Researcher: The target is a bacterial DUF4399 domain-containing protein: MKLLILIMIALSVTAQANASSCEKAELFFEYPNNGFVSEGSKFKVIFGSKNISINPAGVIVDDDIEECMVSGHHHLIINDEYDVNNSKDMPIPYGKNILHFGGGQTEAELSLPPGKYSLQLALGDYEHKPVKPIGSTNNYKPITSDKIYIEVSEGA

The starting design is a 64-residue minibinder: PLSYLEIEMIYESAARKLPKDEFVKFAELVKKYVKENWDSYDEDEREQLPFMIANVFELKMAEN

The predicted pose of the binder on its target:
């Protein structure tokens, strides 16, 4: 009796997860990896994505519901300067540690003083607002990468 | 005068479409326009405009 109840609960949870499966967009760093130590103040970053059409700001591209693809462009948040989860209906601001890649760039060269930093990507729509996952409810999380932690060295 | 959003869209579009040397000239025009119309922007917009202008410019100059 109790084992059958646990199986039915597990099946029910699995079915609900499949019904909401159109949250497939992923952001990540192709480079650098977590724990990277630079050879100087300048270093390359390369942005990766899955199930995202990367487009410039101001270019409207409809979601592809059948392929579960959203559209947007990269934003880079340094040292947790901005929490996209607290302001999901507002454009991501510009700042010293909040970079917009509004041209649809998928790579850049950064220049930072020596020190330790966290880096995180966020996806912004054509108006720079955090992109909403397809089929999500009002209690959704914006599309962000995991944080990576890096060190910028003086190089010599 | 052009709104913050209109300036942002025009400036980002120009960065995407123009070669670096032409964009540098256009960026000077955008900066001049913003300076001449500074009083038409609210406090939040005035804080954001310099960061937005610098962000777009630096990424354009960093292109290969």
């Amino acid at each position: 009796m109790k084992l059958l109840i646990l199986i039915m609960i597990a099946l029910s949870v699995t079915a609900q997860a499949n019904a909401s499966s159109c949250e497939k967009a992923e952001l990540f760093f192709e480079y650098p990896n977590n724990g990277f130590v630079s050879e100087g103040s300048k270093f390359k970053v390369i942005f990766g994505s899955k199930n995202i059409s990367i487009n410039p700001a101001g270019v409207i591209v409809d979601d592809d519901i059948e392929e579960c693809m959203v559209s947007g462009h990269h934003h880079l948040i340094i040292n947790d300067e901005y929490d996209v989860n607290n302001s999901k209906d507002m454009p991501i601001p510009y700042g010293k540690n909040i970079l917009h890649f509004g041209g649809g760039q998928t790579e850049a060269e950064l220049s930072l003083p020596p020190g330790k930093y966290s880096l995180q990507l966020a996806l912004g729509d054509y108006e720079h607002k955090p992109v909403k996952p397809i089929g999500s409810t009002n209690n959704y999380k914006p599309i962000t990468s995991d944080k990576i932690y890096i060190e910028v060295s003086e190089g010599a | 005068p052009l709104s913050y959003l209109e300036i942002e869209m025009i400036y980002e579009s120009a960065a995407r479409k123009l070669p670096k040397d032409e964009f540098v000239k256009f960026a000077e025009l955008v900066k001049k326009y913003v300076k001449e119309n500074w009083d038409s922007y609210d406090e939040d917009e005035r804080e954001q405009l310099p960061f937005m202008i610098a962000n777009v410019f630096e990424l354009k100059m960093a292109e290969n």

Where do they meet?

Modeller: All structures and outcomes here are computed predictions, not experimental measurements. The site is mostly target loops, plus a short strand carrying His100. On binder helix 1, Glu8 and Glu12 hydrogen-bond to target Tyr94 and His128, and Arg16 rests on target Pro56. On helix 3, Gln48, Phe51, Met52 and Asn55 gather around that same tyrosine, while Leu59 lies against target Phe101.

Researcher: What does E12D do?

Modeller: It ranks about the same, so the starting design stays. The shorter acid gives up the hydrogen bonds to target Tyr94 and His128 and only grazes Ala57 and Gly102, suggesting those bonds are dispensable here.

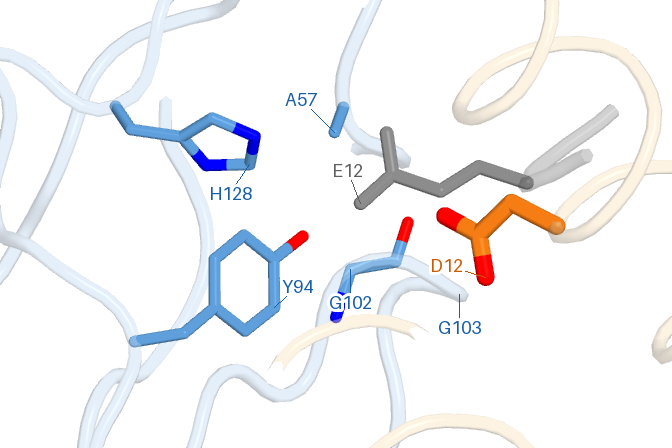
E12D, with the old side chain gray, the new one orange, and target Ala57, Tyr94, Gly102 and His128 blue. Throughout, dashed lines are the polar contacts of just the one model drawn; the text counts only contacts that most of the models share.

Researcher: And N55L?

Modeller: The predicted effect is strongly negative. Binder Asn55 packs against target Tyr94 and His100 and hydrogen-bonds to the His100 backbone. Leucine is similar in size but cannot make that bond, which may be why the mutant has no reliable placement.

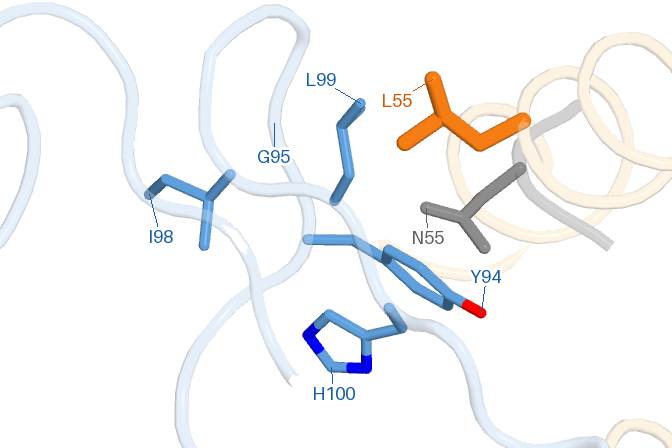
N55L beside target Tyr94, Leu99 and His100.

Researcher: How about E8Q+F51E?

Modeller: That ranks far worse. The pair removes the charge from a partner of target Tyr94 and His128, and puts an acid where an aromatic ring covered target Tyr94, Gly95 and Lys96. The new contacts are uncertain, and neither change can be singled out.

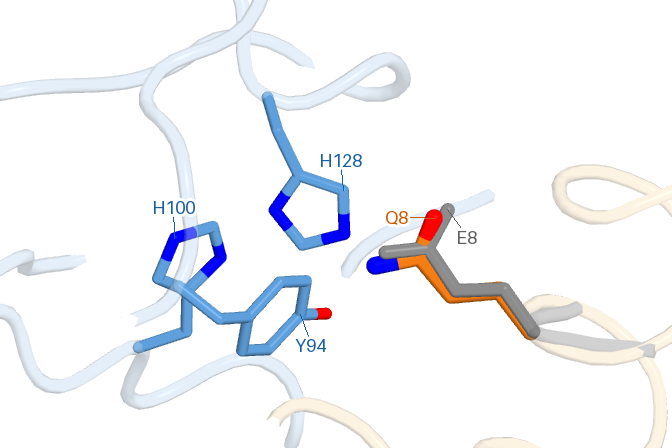
E8Q near target Tyr94, His100 and His128, with the mutant laid onto the earlier pose.

Researcher: What happens with N55S?

Modeller: The modelled interaction gets much weaker, with no dependable pose. Serine is polar, but probably too short to reproduce asparagine's packing and its bond to the target His100 backbone.

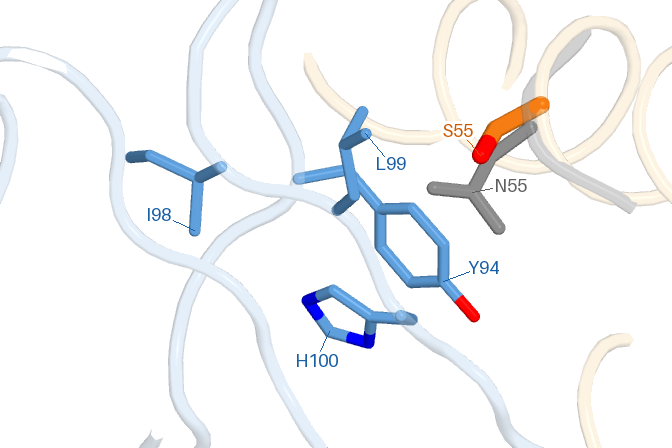
N55S with target Tyr94, Leu99 and His100.

Researcher: And a ring there, N55F?

Modeller: It ranks worse. Phenylalanine lies against target Leu99, His100 and Phe101, but loses the Tyr94 contact and the backbone bond. New packing apparently cannot make up for them.

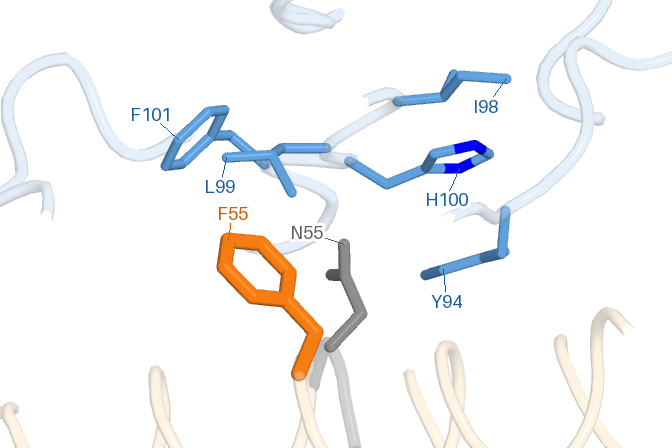
N55F among target Tyr94, Leu99, His100 and Phe101.

Researcher: What about R16Y+F51K?

Modeller: The predicted effect is negative. The binder trades away both the arginine on target Pro56 and the ring over target Tyr94 to Lys96. The mutant cannot be placed with confidence, and each change's share is unknown.

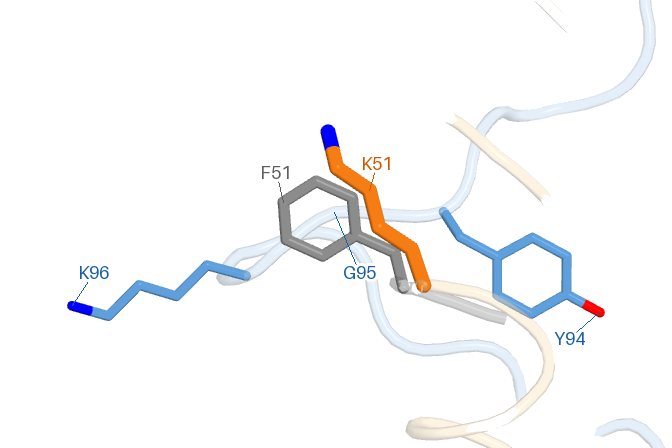
F51K beside target Tyr94, Gly95 and Lys96.

Researcher: And F51R alone?

Modeller: This mutant ranks worse. Arginine keeps contact with target Tyr94 but loses Gly95 and Lys96, although binder Glu12 gains a contact with target Gly102. A flat ring probably covers this loop better than a flexible, charged chain.

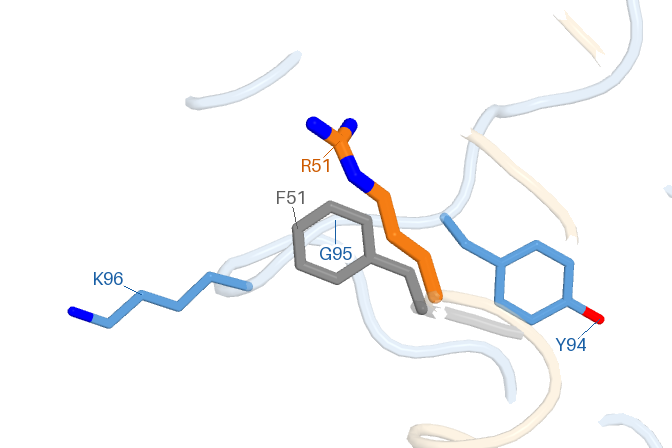
F51R with target Tyr94, Gly95 and Lys96.

Researcher: How does E12D+F51Y fare?

Modeller: It ranks better and becomes the current lead. Binder Tyr51 keeps the ring's contacts with target Tyr94, Gly95 and Lys96, while binder Asp12 again loses glutamate's hydrogen bonds. Since E12D alone is neutral, the tyrosine probably supplies the gain, though the contacts do not show how.

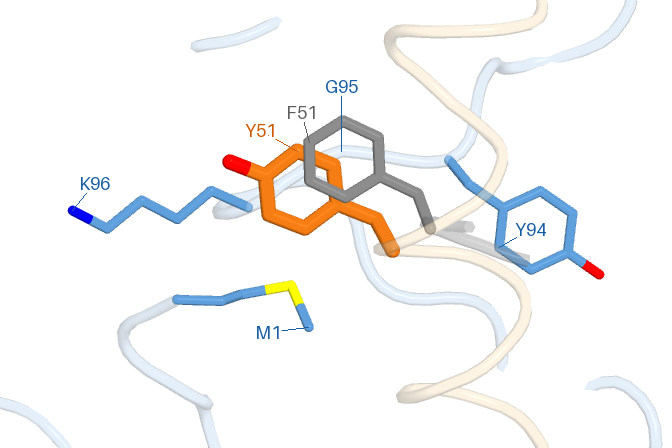
F51Y beside target Tyr94, Gly95 and Lys96.

Researcher: From there, what does D12L+L59E do?

Modeller: The modelled interaction gets much weaker, and the pose shifts. Binder Leu12 only brushes target Ala57, Tyr94 and His128. Binder Glu59 still meets target Phe101 and adds Gln105, but an acid may suit that aromatic surface less than leucine does. Either change could be responsible.

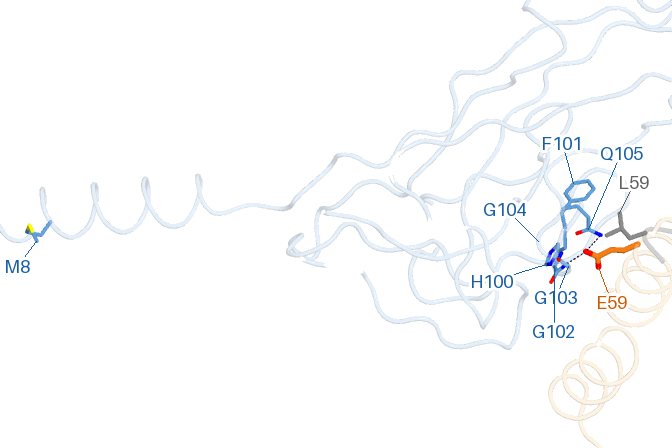
L59E near target His100, Phe101 and Gln105.

Researcher: And M52K+L59Q?

Modeller: That ranks far worse, with no trustworthy pose. The hydrophobic side chains against target Tyr94 and Phe101 become charged and polar, respectively. Shielding such groups from water is costly, a plausible reason for the combined result.

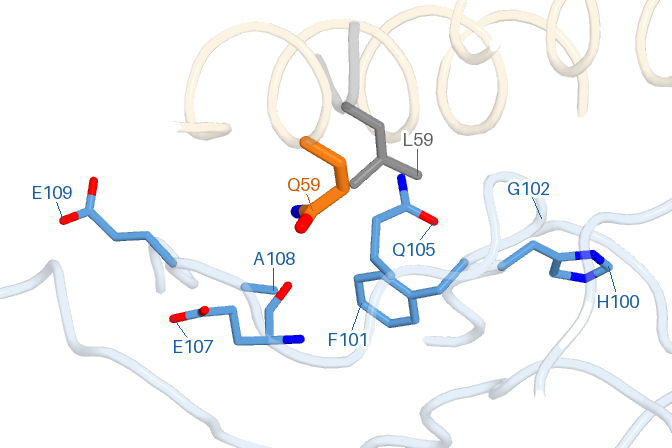
L59Q near target His100, Phe101 and Gln105.

Researcher: What about L5R?

Modeller: The predicted effect is positive, making this the current lead. Leu5, on binder helix 1, has no consistent target contact, whereas arginine reaches target Glu127. A long, positive side chain plausibly suits that acidic neighbour.

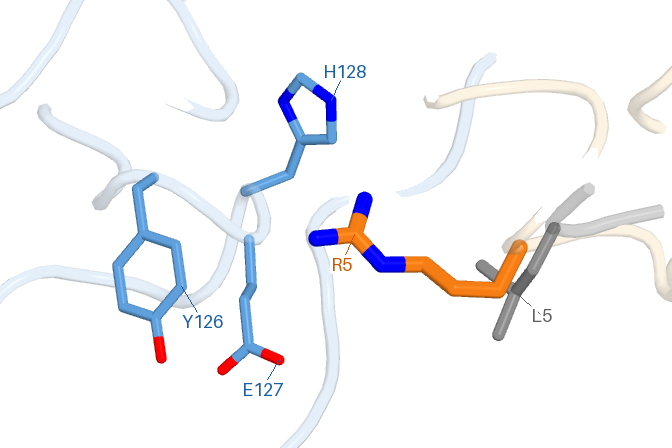
L5R with target Tyr126, Glu127 and His128.

Researcher: How does M52I compare?

Modeller: It ranks far worse. Both side chains pack against target Tyr94, so the contacts leave this unexplained. Isoleucine branches near the backbone and may fit less well than flexible methionine.

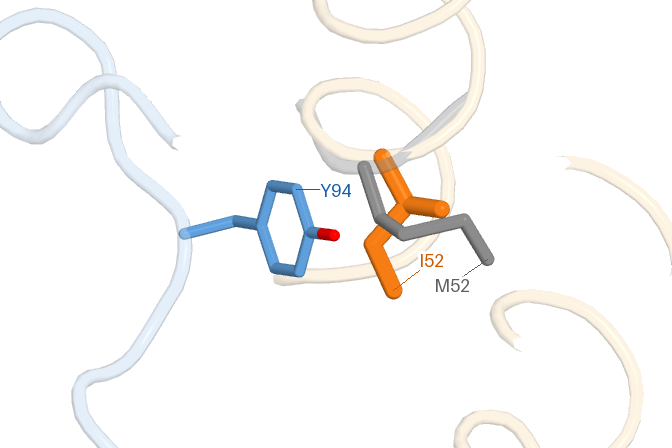
M52I beside target Tyr94.

Researcher: And R16I?

Modeller: The predicted effect is strongly negative, and the binder's placement becomes uncertain. In the current lead, Arg16 rests on target Pro56 and hydrogen-bonds to the target Ala57 backbone. Isoleucine's side chain lacks both the reach and the donor groups, which probably explains the loss.

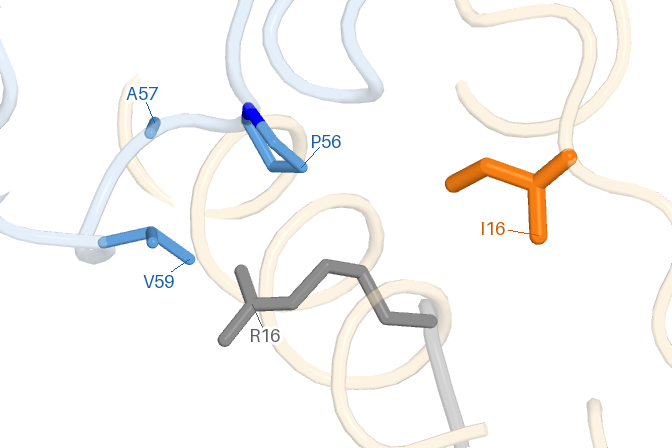
R16I near target Pro56, Ala57 and Val59, with the mutant laid onto the earlier pose.

Researcher: What happens with E8V?

Modeller: The modelled interaction gets stronger, and this mutant becomes the current lead. Valine loses glutamate's hydrogen bonds to target Tyr94 and His128 and hardly touches either. However, binder Asp12 now bonds to target His128 and packs against Ala57, while binder Arg16 gains target Val59. The smaller, uncharged residue may let its helix neighbours settle closer.

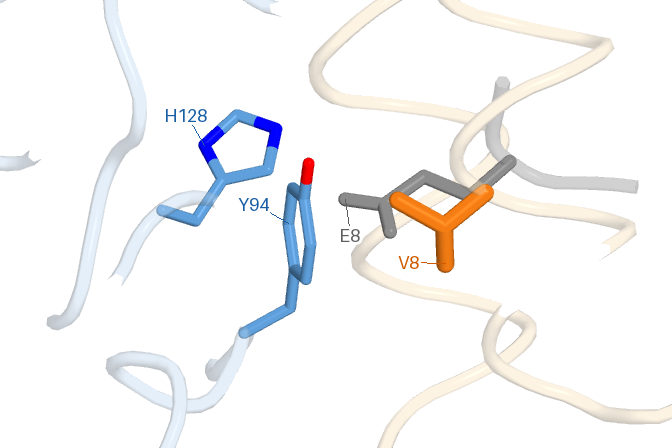
E8V with target Tyr94 and His128.

Researcher: And M52K by itself?

Modeller: It ranks far worse, without a reliable pose, so this change is damaging even with binder Leu59 intact. Lysine is long and unbranched like methionine, but its charge probably sits poorly against target Tyr94.

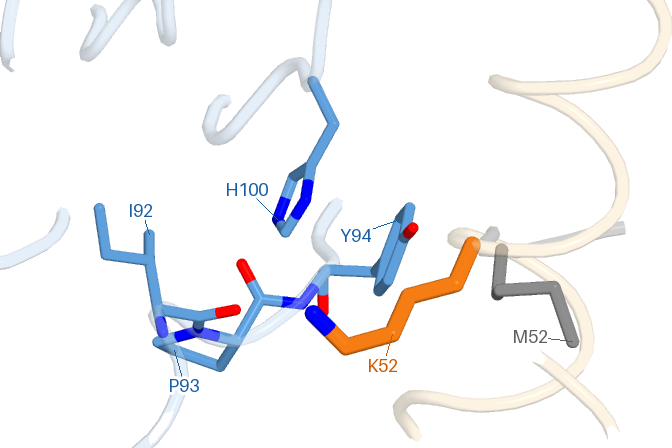
M52K near target Pro93, Tyr94 and His100, with the mutant laid onto the earlier pose.

Researcher: What does the reversal R5L do?

Modeller: Its predicted effect is negative. In the current lead, Arg5 forms a salt bridge with target Glu127, despite the like charge of target Lys129 nearby. Leucine merely grazes Glu127, and a new contact there from binder Met9 apparently does not compensate.

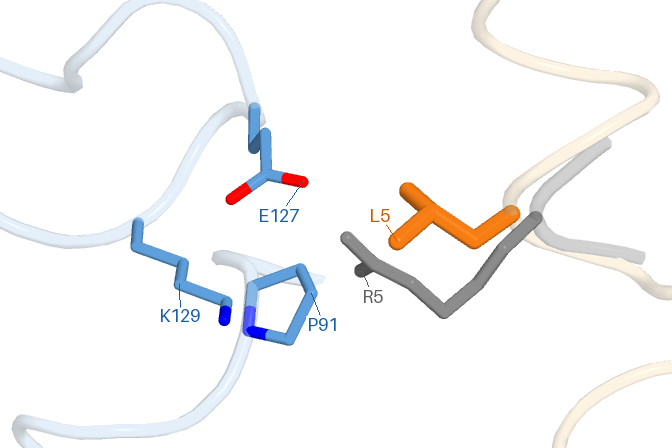
R5L with target Pro91, Glu127 and Lys129.

Researcher: How does N55L fare in this background?

Modeller: Again the modelled interaction gets much weaker, and no pose is convincing. Asparagine's bond to the target His100 backbone seems to matter despite the changes elsewhere.

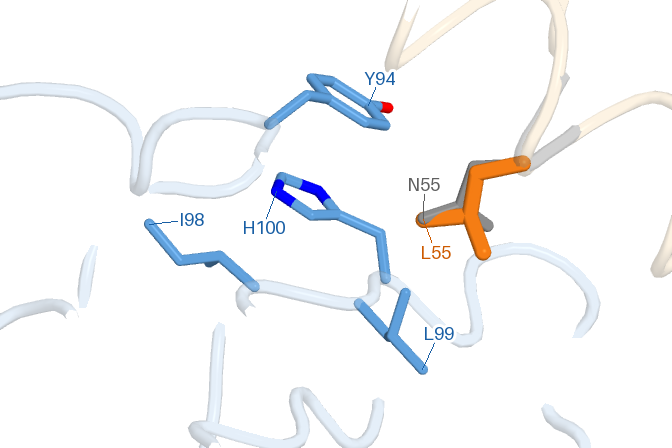
N55L near target Tyr94, Leu99 and His100, with the mutant laid onto the earlier pose.

Researcher: And Q48E+M52Y?

Modeller: The pair ranks far worse, and its contacts are uncertain. Binder Gln48 lies against target Pro93 and Tyr94 and hydrogen-bonds to the Tyr94 backbone. Glutamate lacks the amide's donor, and a tyrosine replacing binder Met52 may crowd target Tyr94, but the effects cannot be separated.

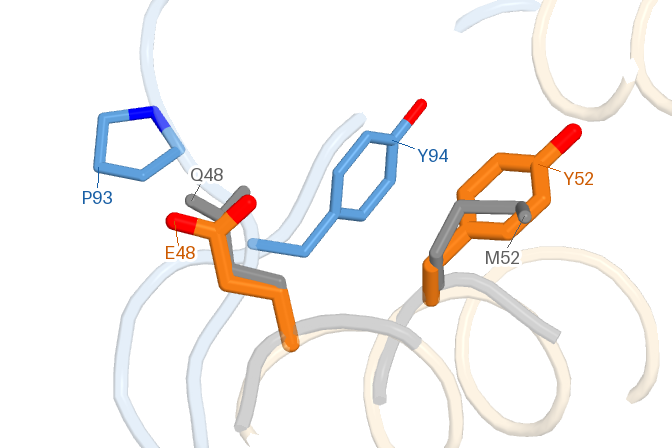
Q48E+M52Y beside target Pro93 and Tyr94.

Researcher: Which design ranks best overall?

Modeller: The one carrying L5R+E8V+E12D+F51Y. It ranks far better than the start, and its interface is predicted with confidence: PLSYREIVMIYDSAARKLPKDEFVKFAELVKKYVKENWDSYDEDEREQLPYMIANVFELKMAEN

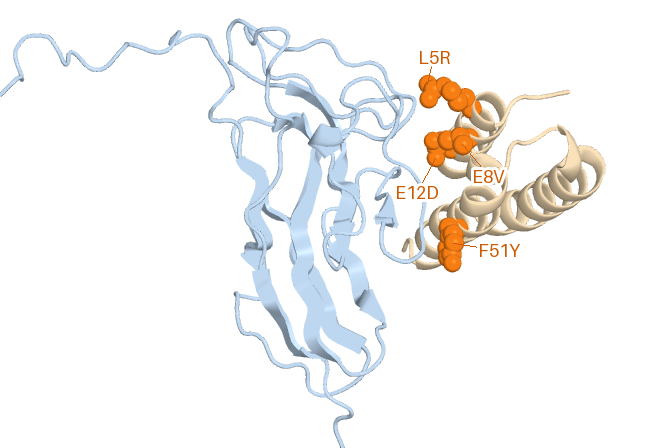
The whole final complex, with the target pale blue, the binder pale orange and side chains that differ from the start as orange spheres.

Researcher: So what does this target want from a binder?

Modeller: The predictions favor a helix fitted closely around target Tyr94. On the binder, that means asparagine at 55 to reach the target His100 backbone, methionine at 52, and an aromatic ring at 51, preferably tyrosine. Binder Gln48 and Leu59 are worth keeping for the target Tyr94 backbone and Phe101, though that evidence comes only from paired changes.

On helix 1, they favor arginine at 16 for the target loop from Pro56 to Val59, arginine at 5 for target Glu127, and a small, nonpolar valine at 8 alongside an aspartate at 12 that bonds to target His128. They disfavor leucine, serine or phenylalanine at binder position 55, isoleucine or lysine at 52, a charged chain at 51, and isoleucine at 16.